The target, a DUF192 domain-containing protein from Actinomycetota: MSLRSTQIAVAAAAALVAACGAASTDDRSVNTPPGPVGFPRQVLLVSSQDAEASGSLPLERCVWVASTAEQRRQGLMNVDSMGGADGMVFVQDQPTSGAFWMKDTFLPLSIAFFGGDGLFIDAVDMAPCMSESDSDCLRYPTPSNYLLALEVHQGELQRFGVGEGSAVALNDRSCSASTIE

The starting design, a 69-residue minibinder: ETLEERAKKLKFKVERLLKAAERAMENLENTSDDGERETRREQIIYVLDQAEKLFEKYLERLEEIEEEQ

Folding the sequences together gives this model.
């Protein structure tokens, strides 16, 4: 596994000479932000139990990365799409516990938790909460030993390659596009 | 924050919750496990209840706007 994750593809990052700067403010989309802003996108390597047994290559997914406290707090709040990524990973500095919630999050999500060894622990579906009272939002307890959490569109964990016996590894390579059709 | 701005925020939340419920209903149709189906059904109801409550608040703001005119 690590040998393939250490093959740093020189990203043929198309020079996104891009056009980031000329966007007229999209005030007509005031109701719908296009995707999360302020997060790097990185490759997440995903291996299923069956892929490990058969020696198949891991899947490569493109995910937003929330690694700072502010990024983790923001998450997917107030966005209506994954914005060109397959999901978002939340990275902790040390194994931790607590709860996730969906305050100001209107995408239905599934969340999966992984330990410091990258192995799958558990998953749960989470419902949007746009209530004006925080106490109305459900709290989703986390496993006591997770180090990485992955959020995807609800119901997409299997298609993402995640389930019982699966493993993930965050790679330093950047990515620019969703890999799930 | 003006009444118009508040009404826009409420409308936005309702629209997004209805879109989320629609997507969740599609997921429900493709769910075969009984436990998953029950969880998703409950979550759809939870989302629709929120949309209803926020819609009532939206209508209240529209009435207040009309009364100020």
């Amino acid at each position: 596994m690590s040998l393939r994750s250490t093959q740093i593809a020189v990203a043929a990052a198309a020079a996104l000479v891009a056009a980031c700067g000329a966007a007229s403010t999209d005030d007509r989309s005031v109701n719908t932000p296009p995707g999360p802003v302020g997060f790097p996108r990185q490759v997440l390597l995903v291996s299923s139990q069956d892929a490990e047994a058969s020696g198949s290559l891991p899947l490569e997914r493109c995910v937003w990365v929330a690694s700072t406290a502010e990024q983790r707090r923001q998450g997917l709040m107030n966005v209506d799409s994954m914005g060109g990524a397959d999901g978002m990973v939340f990275v902790q500095d040390q194994p931790t516990s607590g709860a996730f919630w969906m305050k100001d999050t209107f995408l239905p999500l599934s969340i999966a938790f992984f330990g410091g060894d990258g192995l799958f622990i558990d998953a749960v579906d989470m419902a949007p909460c746009m209530s004006e009272s925080d106490s109305d939002c459900l709290r989703y307890p986390t496993p006591s030993n997770y180090l990485l959490a992955l959020e995807v569109h609800q119901g997409e964990l299997q298609r993402f390659g995640v389930g019982e016996g699966s493993a993930v590894a965050l790679n330093d390579r950047s990515c620019s596009a969703s890999t799930i059709e | 924050e003006t009444l118009e701005e508040r009404a826009k925020k409420l409308k936005f939340k309702v629209e997004r919750l209805l879109k989320a419920a629609e997507r969740a209903m599609e997921n429900l149709e493709n769910t075969s496990d009984d436990g998953e189906r029950e969880t998703r059904r409950e979550q759809i109801i939870y989302v629709l209840d929120q949309a209803e409550k926020l819609f009532e608040k939206y209508l209240e703001r529209l009435e207040e706007i009309e009364e100020e005119q």

The binder laid two helices across a site made mostly of loops. At its center was the target's stretch from Asp125 to Glu132, which offered exposed backbone alongside the nonpolar side chains of Ala127, Pro128, Cys129 and Met130. Around it lay the target's Phe106, Pro108, Asp136, Leu138 and Gln154.

Nothing was measured in the lab, and every structure and outcome here came from a structure prediction model. Each mutant was built on and compared with the best design so far, called the baseline. All mutations were in the binder, and any residue numbered above 69 belongs to the target.

The first mutant was A24F+R40Y. Ala24, on helix 1, had no steady contact with the target, while Arg40, on helix 2, formed a salt bridge with Asp125. Predicted affinity rose, and both mutations entered the baseline. The binder shifted, with Phe24 settling against Pro108, Ala127 and Pro128 and Tyr40 only grazing Gln154. Aromatic rings pack well against prolines, so covering this patch may have outweighed the lost salt bridge, though this mutant could not separate the two changes.

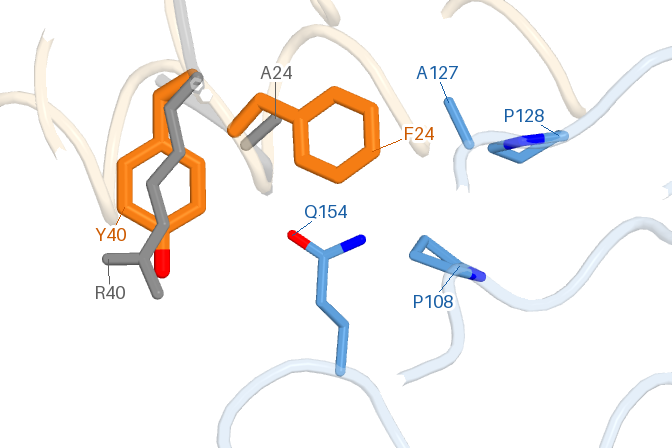
A24F+R40Y near the target's Pro108, Ala127, Pro128 and Gln154, with old side chains in gray overlaid on the new pose, new ones in orange and target residues in blue. Throughout, dashed lines are the polar contacts of just the one model drawn; only those that persist from model to model count as bonds in the text.

F24A+E56K took the ring off that patch and reversed the charge of Glu56, a helix 2 residue that brushed the target's Ile8. The calculation strongly disfavored the pair. Neither new residue kept a steady contact, and the binder moved. Uncovering the prolines seemed the likelier cause, since Glu56 had touched so little.

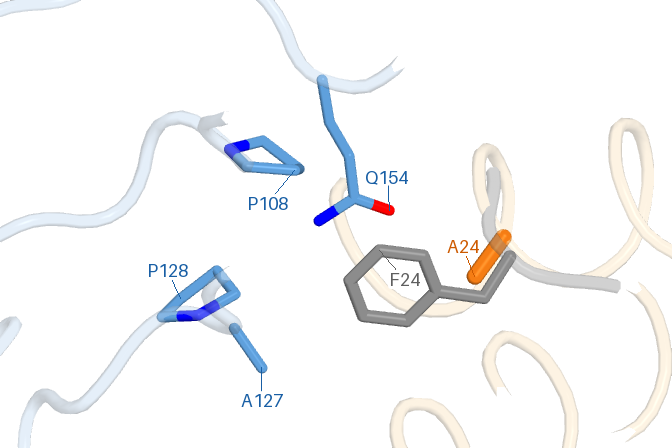
F24A beside the target's Pro108, Ala127, Pro128 and Gln154.

Q50V changed a helix 2 glutamine that hydrogen-bonded to the backbone of Pro128, Met130 and Ser131 and rested on Cys129. By the model, this mutant was far less likely to bind. It could not be placed on the target with confidence. Valine is shorter and has no side-chain amide, so it probably left the loop's backbone without a partner.

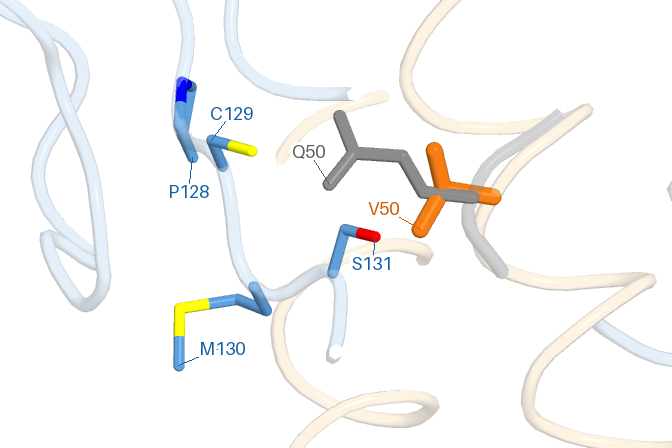
Q50V overlaid on the earlier pose, with the target's Pro128, Cys129, Met130 and Ser131.

Y46F removed a hydroxyl one turn away. Tyr46 had packed against Ala127 and Leu138 and hydrogen-bonded to the backbone of Asp136 and Leu138. The mutation was predicted to boost binding and was carried forward. Phe46 kept the packing and added Cys129, while a shift in the pose brought the binder's Phe24 against Gln154. The hydrogen bonds were apparently dispensable, perhaps because a ring free of them could sit more comfortably on this nonpolar surface.

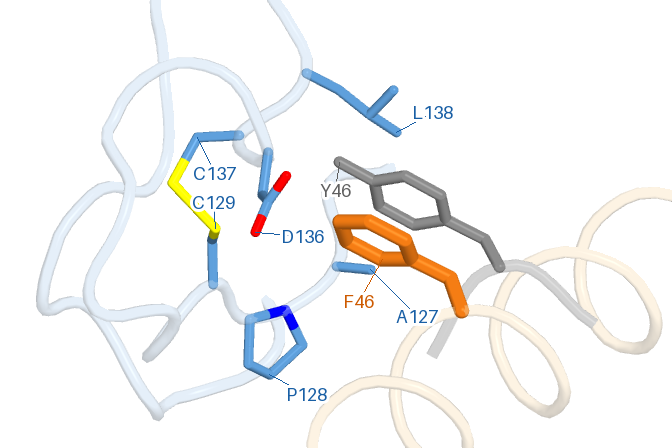
Y46F among the target's Ala127, Cys129, Asp136 and Leu138.

L18K put a charge on helix 1, where Leu18 lay against the target's Ala13, Leu16 and Val17. Predicted affinity fell sharply. Lys18 found no stable contact, and the binder's Gln43 lost its hydrogen bond to Gln154 as the pose changed. A charged side chain was presumably a poor match for this greasy segment near the target's N-terminus.

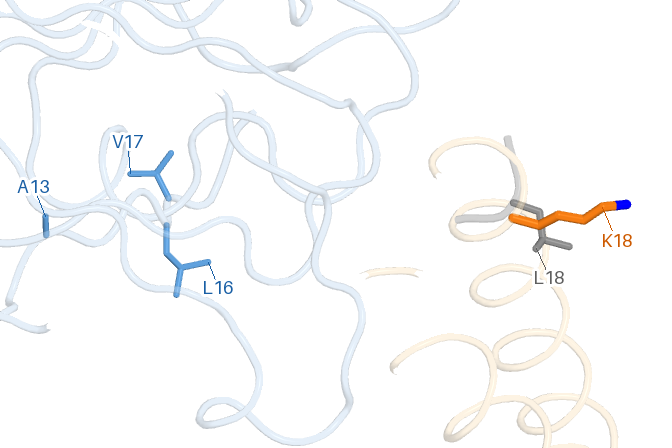
L18K next to the target's Ala13, Leu16 and Val17.

R16I+R61V replaced two arginines. Arg16, on helix 1, touched Phe106 and formed a salt bridge with Asp80, whereas Arg61, on helix 2, had no regular partner. The calculation favored this mutant, which became the baseline. Ile16 packed against both Phe106 and Met130, and Val61 made no steady contact. In the adjusted pose, the binder's Leu54 reached Glu132 and its Phe24 left Gln154. Nonpolar packing at position 16 may have been worth more than the salt bridge, but neither mutation was tested alone.

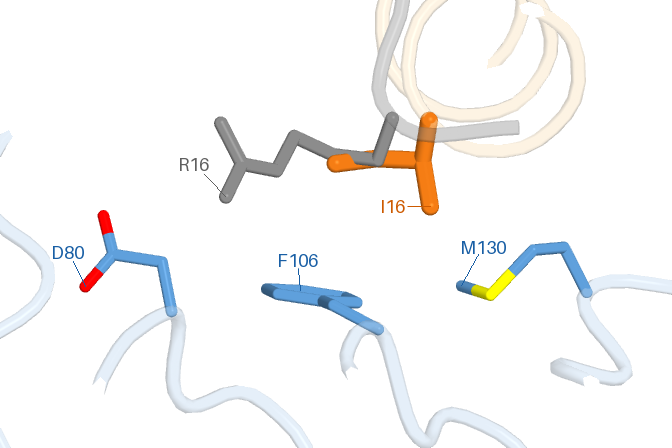
R16I with the target's Asp80, Phe106 and Met130.

L10D+F24L altered two helix 1 residues: Leu10, which skimmed Glu132, and Phe24, which covered Pro108, Ala127 and Pro128. Together they were predicted to diminish binding greatly. Leu24 reached only Pro108, and Asp10 put a negative charge close to that of Glu132. Charge repulsion and thinner packing could each have contributed.

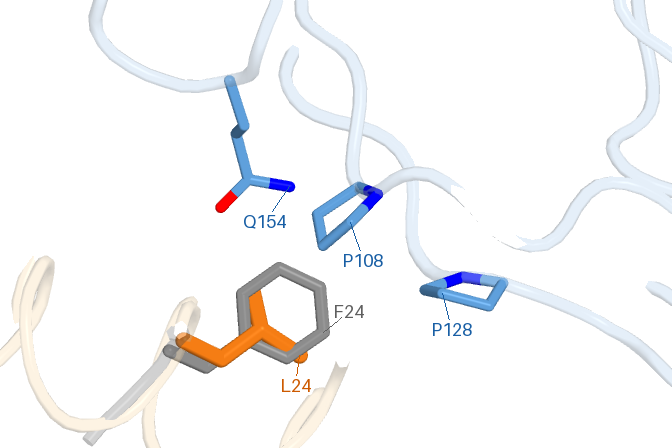
F24L near the target's Pro108, Pro128 and Gln154, with the old binder overlaid on the new pose.

In K9R+F46K, the helix 1 lysine had no steady contact, while the phenylalanine sat on Ala127, Cys129 and Leu138. The model rated the mutant much less likely to bind and gave it no reliable pose. Suspicion fell mainly on Lys46, which would have brought a charge onto a nonpolar patch, since lysine to arginine is a mild exchange.

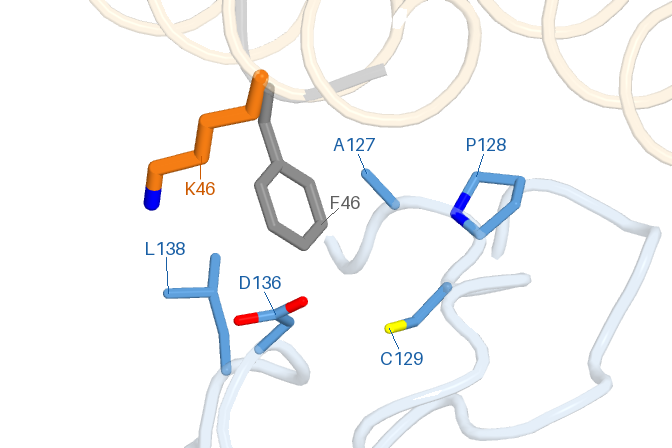
F46K overlaid on the earlier pose, near the target's Ala127, Cys129, Asp136 and Leu138.

F24Y+Q43F added a hydroxyl to the ring on the proline patch and replaced Gln43, a helix 2 residue that touched Ala127 and hydrogen-bonded to Gln154. There was a large fall in predicted affinity. Tyr24 took over the bond to Gln154 but left both prolines, while Phe43 spread across Asp125, Met126, Ala127, Leu138 and Tyr140. That broader footprint apparently could not make up for what the original pair had provided.

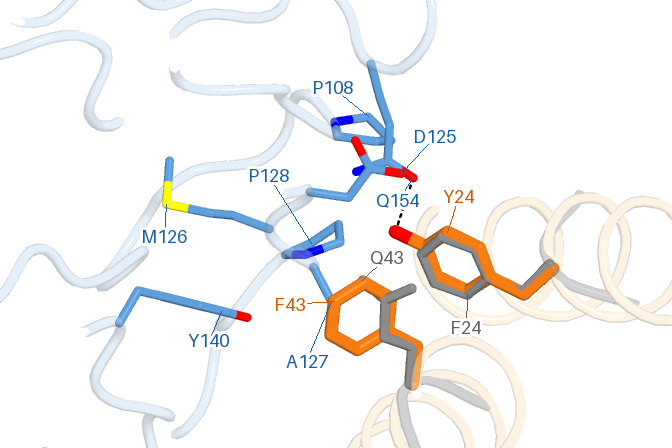
F24Y+Q43F with the target's Pro108, Asp125 to Pro128, Tyr140 and Gln154, the old binder overlaid on the new pose.

K9R was then tried alone, at a position with no lasting hold on the target. Predicted affinity was essentially unchanged, and the baseline kept its lysine. Arg9 found no steady partner either. Elsewhere, the binder's Lys13 gained a hydrogen bond to the backbone of Met130 and its Leu54 lost touch with Glu132. This neutral result pointed to F46K as the damaging half of the earlier pair.

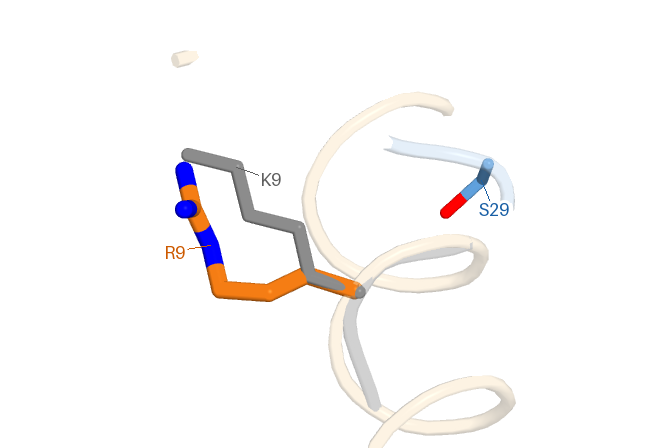
K9R near the target's Ser29, with the old binder overlaid on the new pose.

R6E+I16T changed Arg6, which formed a salt bridge from helix 1 to Glu132, and Ile16, which leaned on Phe106 and Met130. This combination was heavily disfavored by the calculation. Glu6 made no steady contact and Thr16 touched Pro108 instead, in a shifted pose that took the binder's Phe24 off both prolines. The reversed charge and the smaller, more polar threonine were both plausible causes.

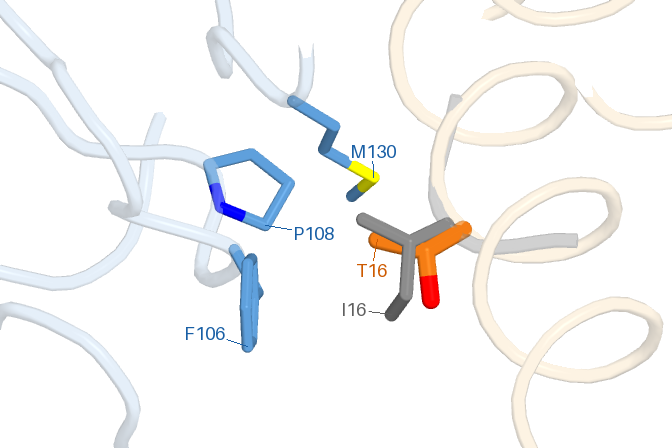
I16T with the target's Phe106, Pro108 and Met130, the old binder overlaid on the new pose.

Q50I returned to the glutamine that bonded to the backbone of Pro128, Met130 and Ser131. Predicted affinity dropped steeply, and the model again found no convincing placement. Isoleucine offered more bulk than valine but was equally unable to hydrogen-bond through its side chain. The two results suggested that this position depended on glutamine's reach and polar tip.

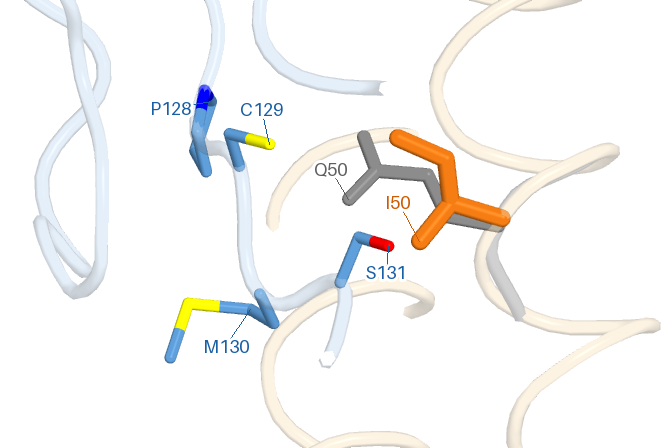
Q50I overlaid on the earlier pose, beside the target's Pro128, Cys129, Met130 and Ser131.

F24A, this time by itself, trimmed the ring lying on Pro108, Ala127 and Pro128 to a methyl group. The mutant was far less likely to bind, according to the model. Ala24 had no stable contact, and the binder shifted, losing the salt bridge from its Arg6 to Glu132. This isolated the value of Phe24 and supported the idea that the ring had driven the first mutant's gain.

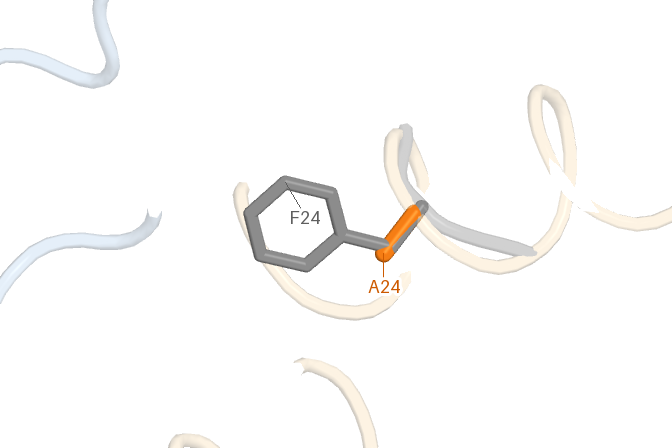
F24A with the old binder overlaid on the new pose and no target residue close enough to draw.

R6K+Q43V shortened both the arginine paired with Glu132 and the glutamine that met Ala127 and Gln154. The mutations were predicted to diminish binding severely, and no trustworthy pose emerged. Lysine preserved the positive charge, whereas valine could not replace the hydrogen bond to Gln154 and is less suited to a helix. Q43V was therefore the likelier cause, although it was not tested separately.

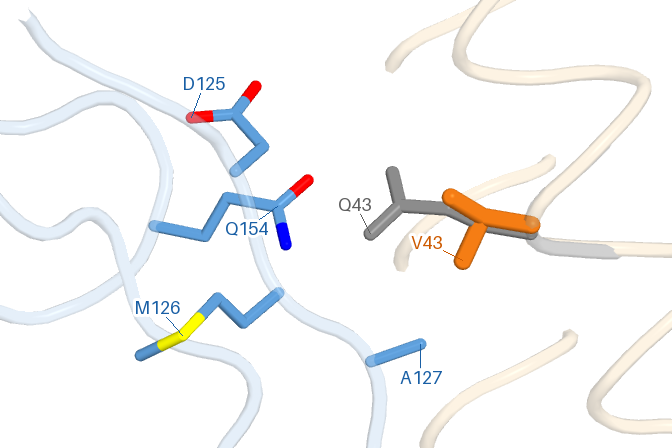
Q43V overlaid on the earlier pose, with the target's Asp125, Met126, Ala127 and Gln154.

F24Y, as a single mutation, added just a hydroxyl to the ring over Pro108, Ala127 and Pro128. The calculation disfavored it by a wide margin. Tyr24 kept Pro108 and Ala127 and gained a hydrogen bond to Gln154, but no longer rested on Pro128. Losing that proline or partly burying a polar group may have been costly, though the contacts hardly explained so large an effect.

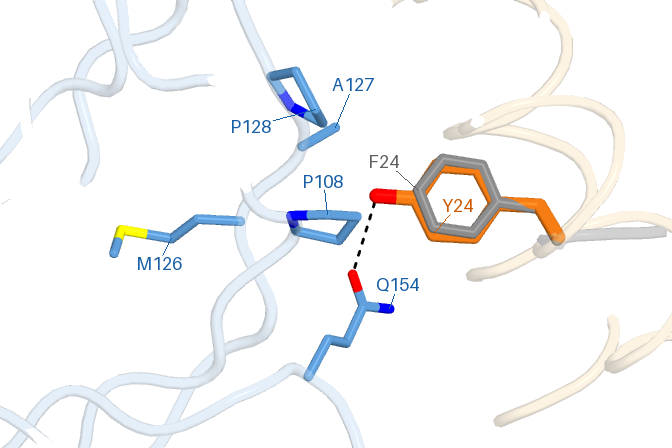
F24Y among the target's Pro108, Met126, Ala127, Pro128 and Gln154.

A20V+F24V changed neighboring turns of helix 1, where Ala20 touched Pro128 and Phe24 spanned the proline patch. Predicted affinity fell a long way, and the binder's position became uncertain. Val20 may have crowded a close fit, while Val24 was probably too short to stand in for the ring.

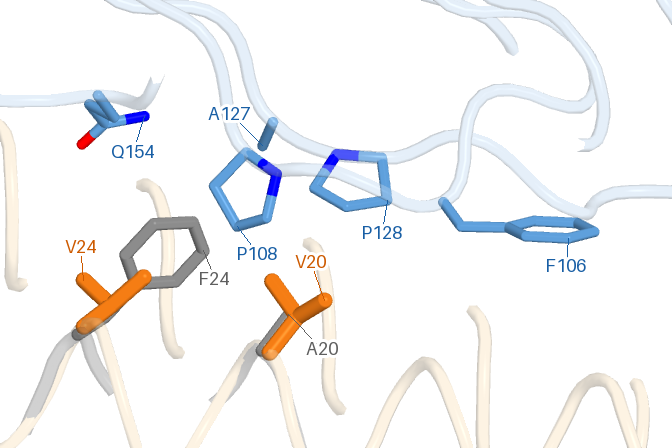
A20V+F24V overlaid on the earlier pose, with the target's Phe106, Pro108, Ala127, Pro128 and Gln154.

E36A+F46M paired two helix 2 mutations. Glu36 had no consistent contact, and Phe46 lay on Ala127, Cys129 and Leu138. By the model, binding became much less likely. Met46 kept those partners and added Cys137, but the pose moved, separating the binder's Arg6 from Glu132, Phe12 from Phe106 and Phe24 from Pro108. A flexible methionine may have positioned the binder less well than a rigid ring, though an effect of E36A could not be excluded.

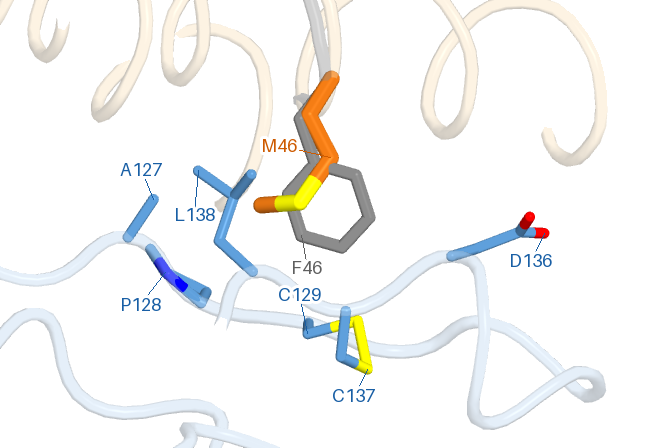
F46M near the target's Ala127, Cys129, Cys137 and Leu138, with the old binder overlaid on the new pose.

Y40L+L54Y also fell on helix 2, where Tyr40 made only glancing contact with Gln154 and Leu54 packed against Met130 and Glu132. The pair was strongly disfavored, and the calculation did not settle on a dependable pose. Because position 40 touched so little, a bulky tyrosine crowding the loop around Met130 seemed the more plausible explanation.

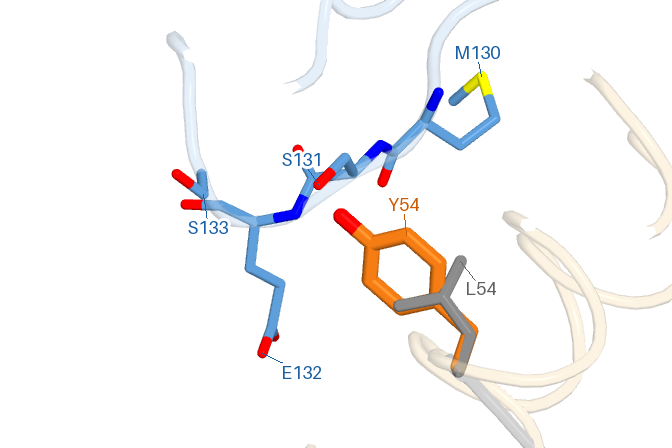
L54Y overlaid on the earlier pose, beside the target's Met130, Ser131, Glu132 and Ser133.

The best design overall carried R16I+A24F+R40Y+Y46F+R61V. It had a confidently modelled interface and a far higher predicted affinity than the start.

Its sequence: ETLEERAKKLKFKVEILLKAAERFMENLENTSDDGERETYREQIIFVLDQAEKLFEKYLEVLEEIEEEQ

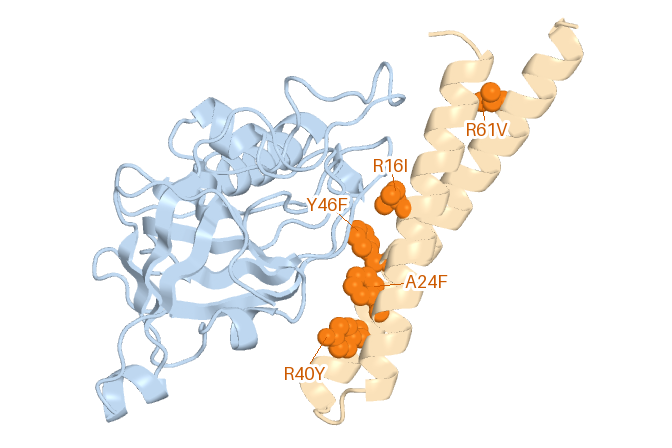
The whole final complex, with the target in pale blue, the binder in pale orange and side chains that differ from the start as orange spheres.

For this target, the predictions favored nonpolar packing around a few well-placed polar contacts. The clearest preferences were at binder positions 24, 46 and 50. Phenylalanine at 24 covered the target's Pro108, Ala127 and Pro128, and neither alanine nor tyrosine could substitute. Phenylalanine at 46 suited Ala127, Cys129 and Leu138, outdoing tyrosine. Glutamine at 50 held the backbone of the central loop, where branched nonpolar replacements were strongly disfavored.

The supporting positions were less certain, because their mutations came in pairs. The predictions leaned toward isoleucine at 16 against Phe106 and Met130, a small alanine at 20 by Pro128, glutamine at 43 for Gln154 and leucine at 54 on Met130. They also favored positive charge near Glu132, supplied by the binder's Arg6 and the untested Lys57. Leucine was preferred to lysine at 18, although its contacts were absent from the final interface, and the binder's Tyr40 and Val61 had no demonstrated benefit of their own.

The changes to avoid, by the model, were charges on the nonpolar patches, acidic residues near Glu132, and the loss of either key phenylalanine or of Gln50. An extra hydrogen bond or a wider footprint was not enough to raise predicted affinity when the packing on the target's prolines was lost.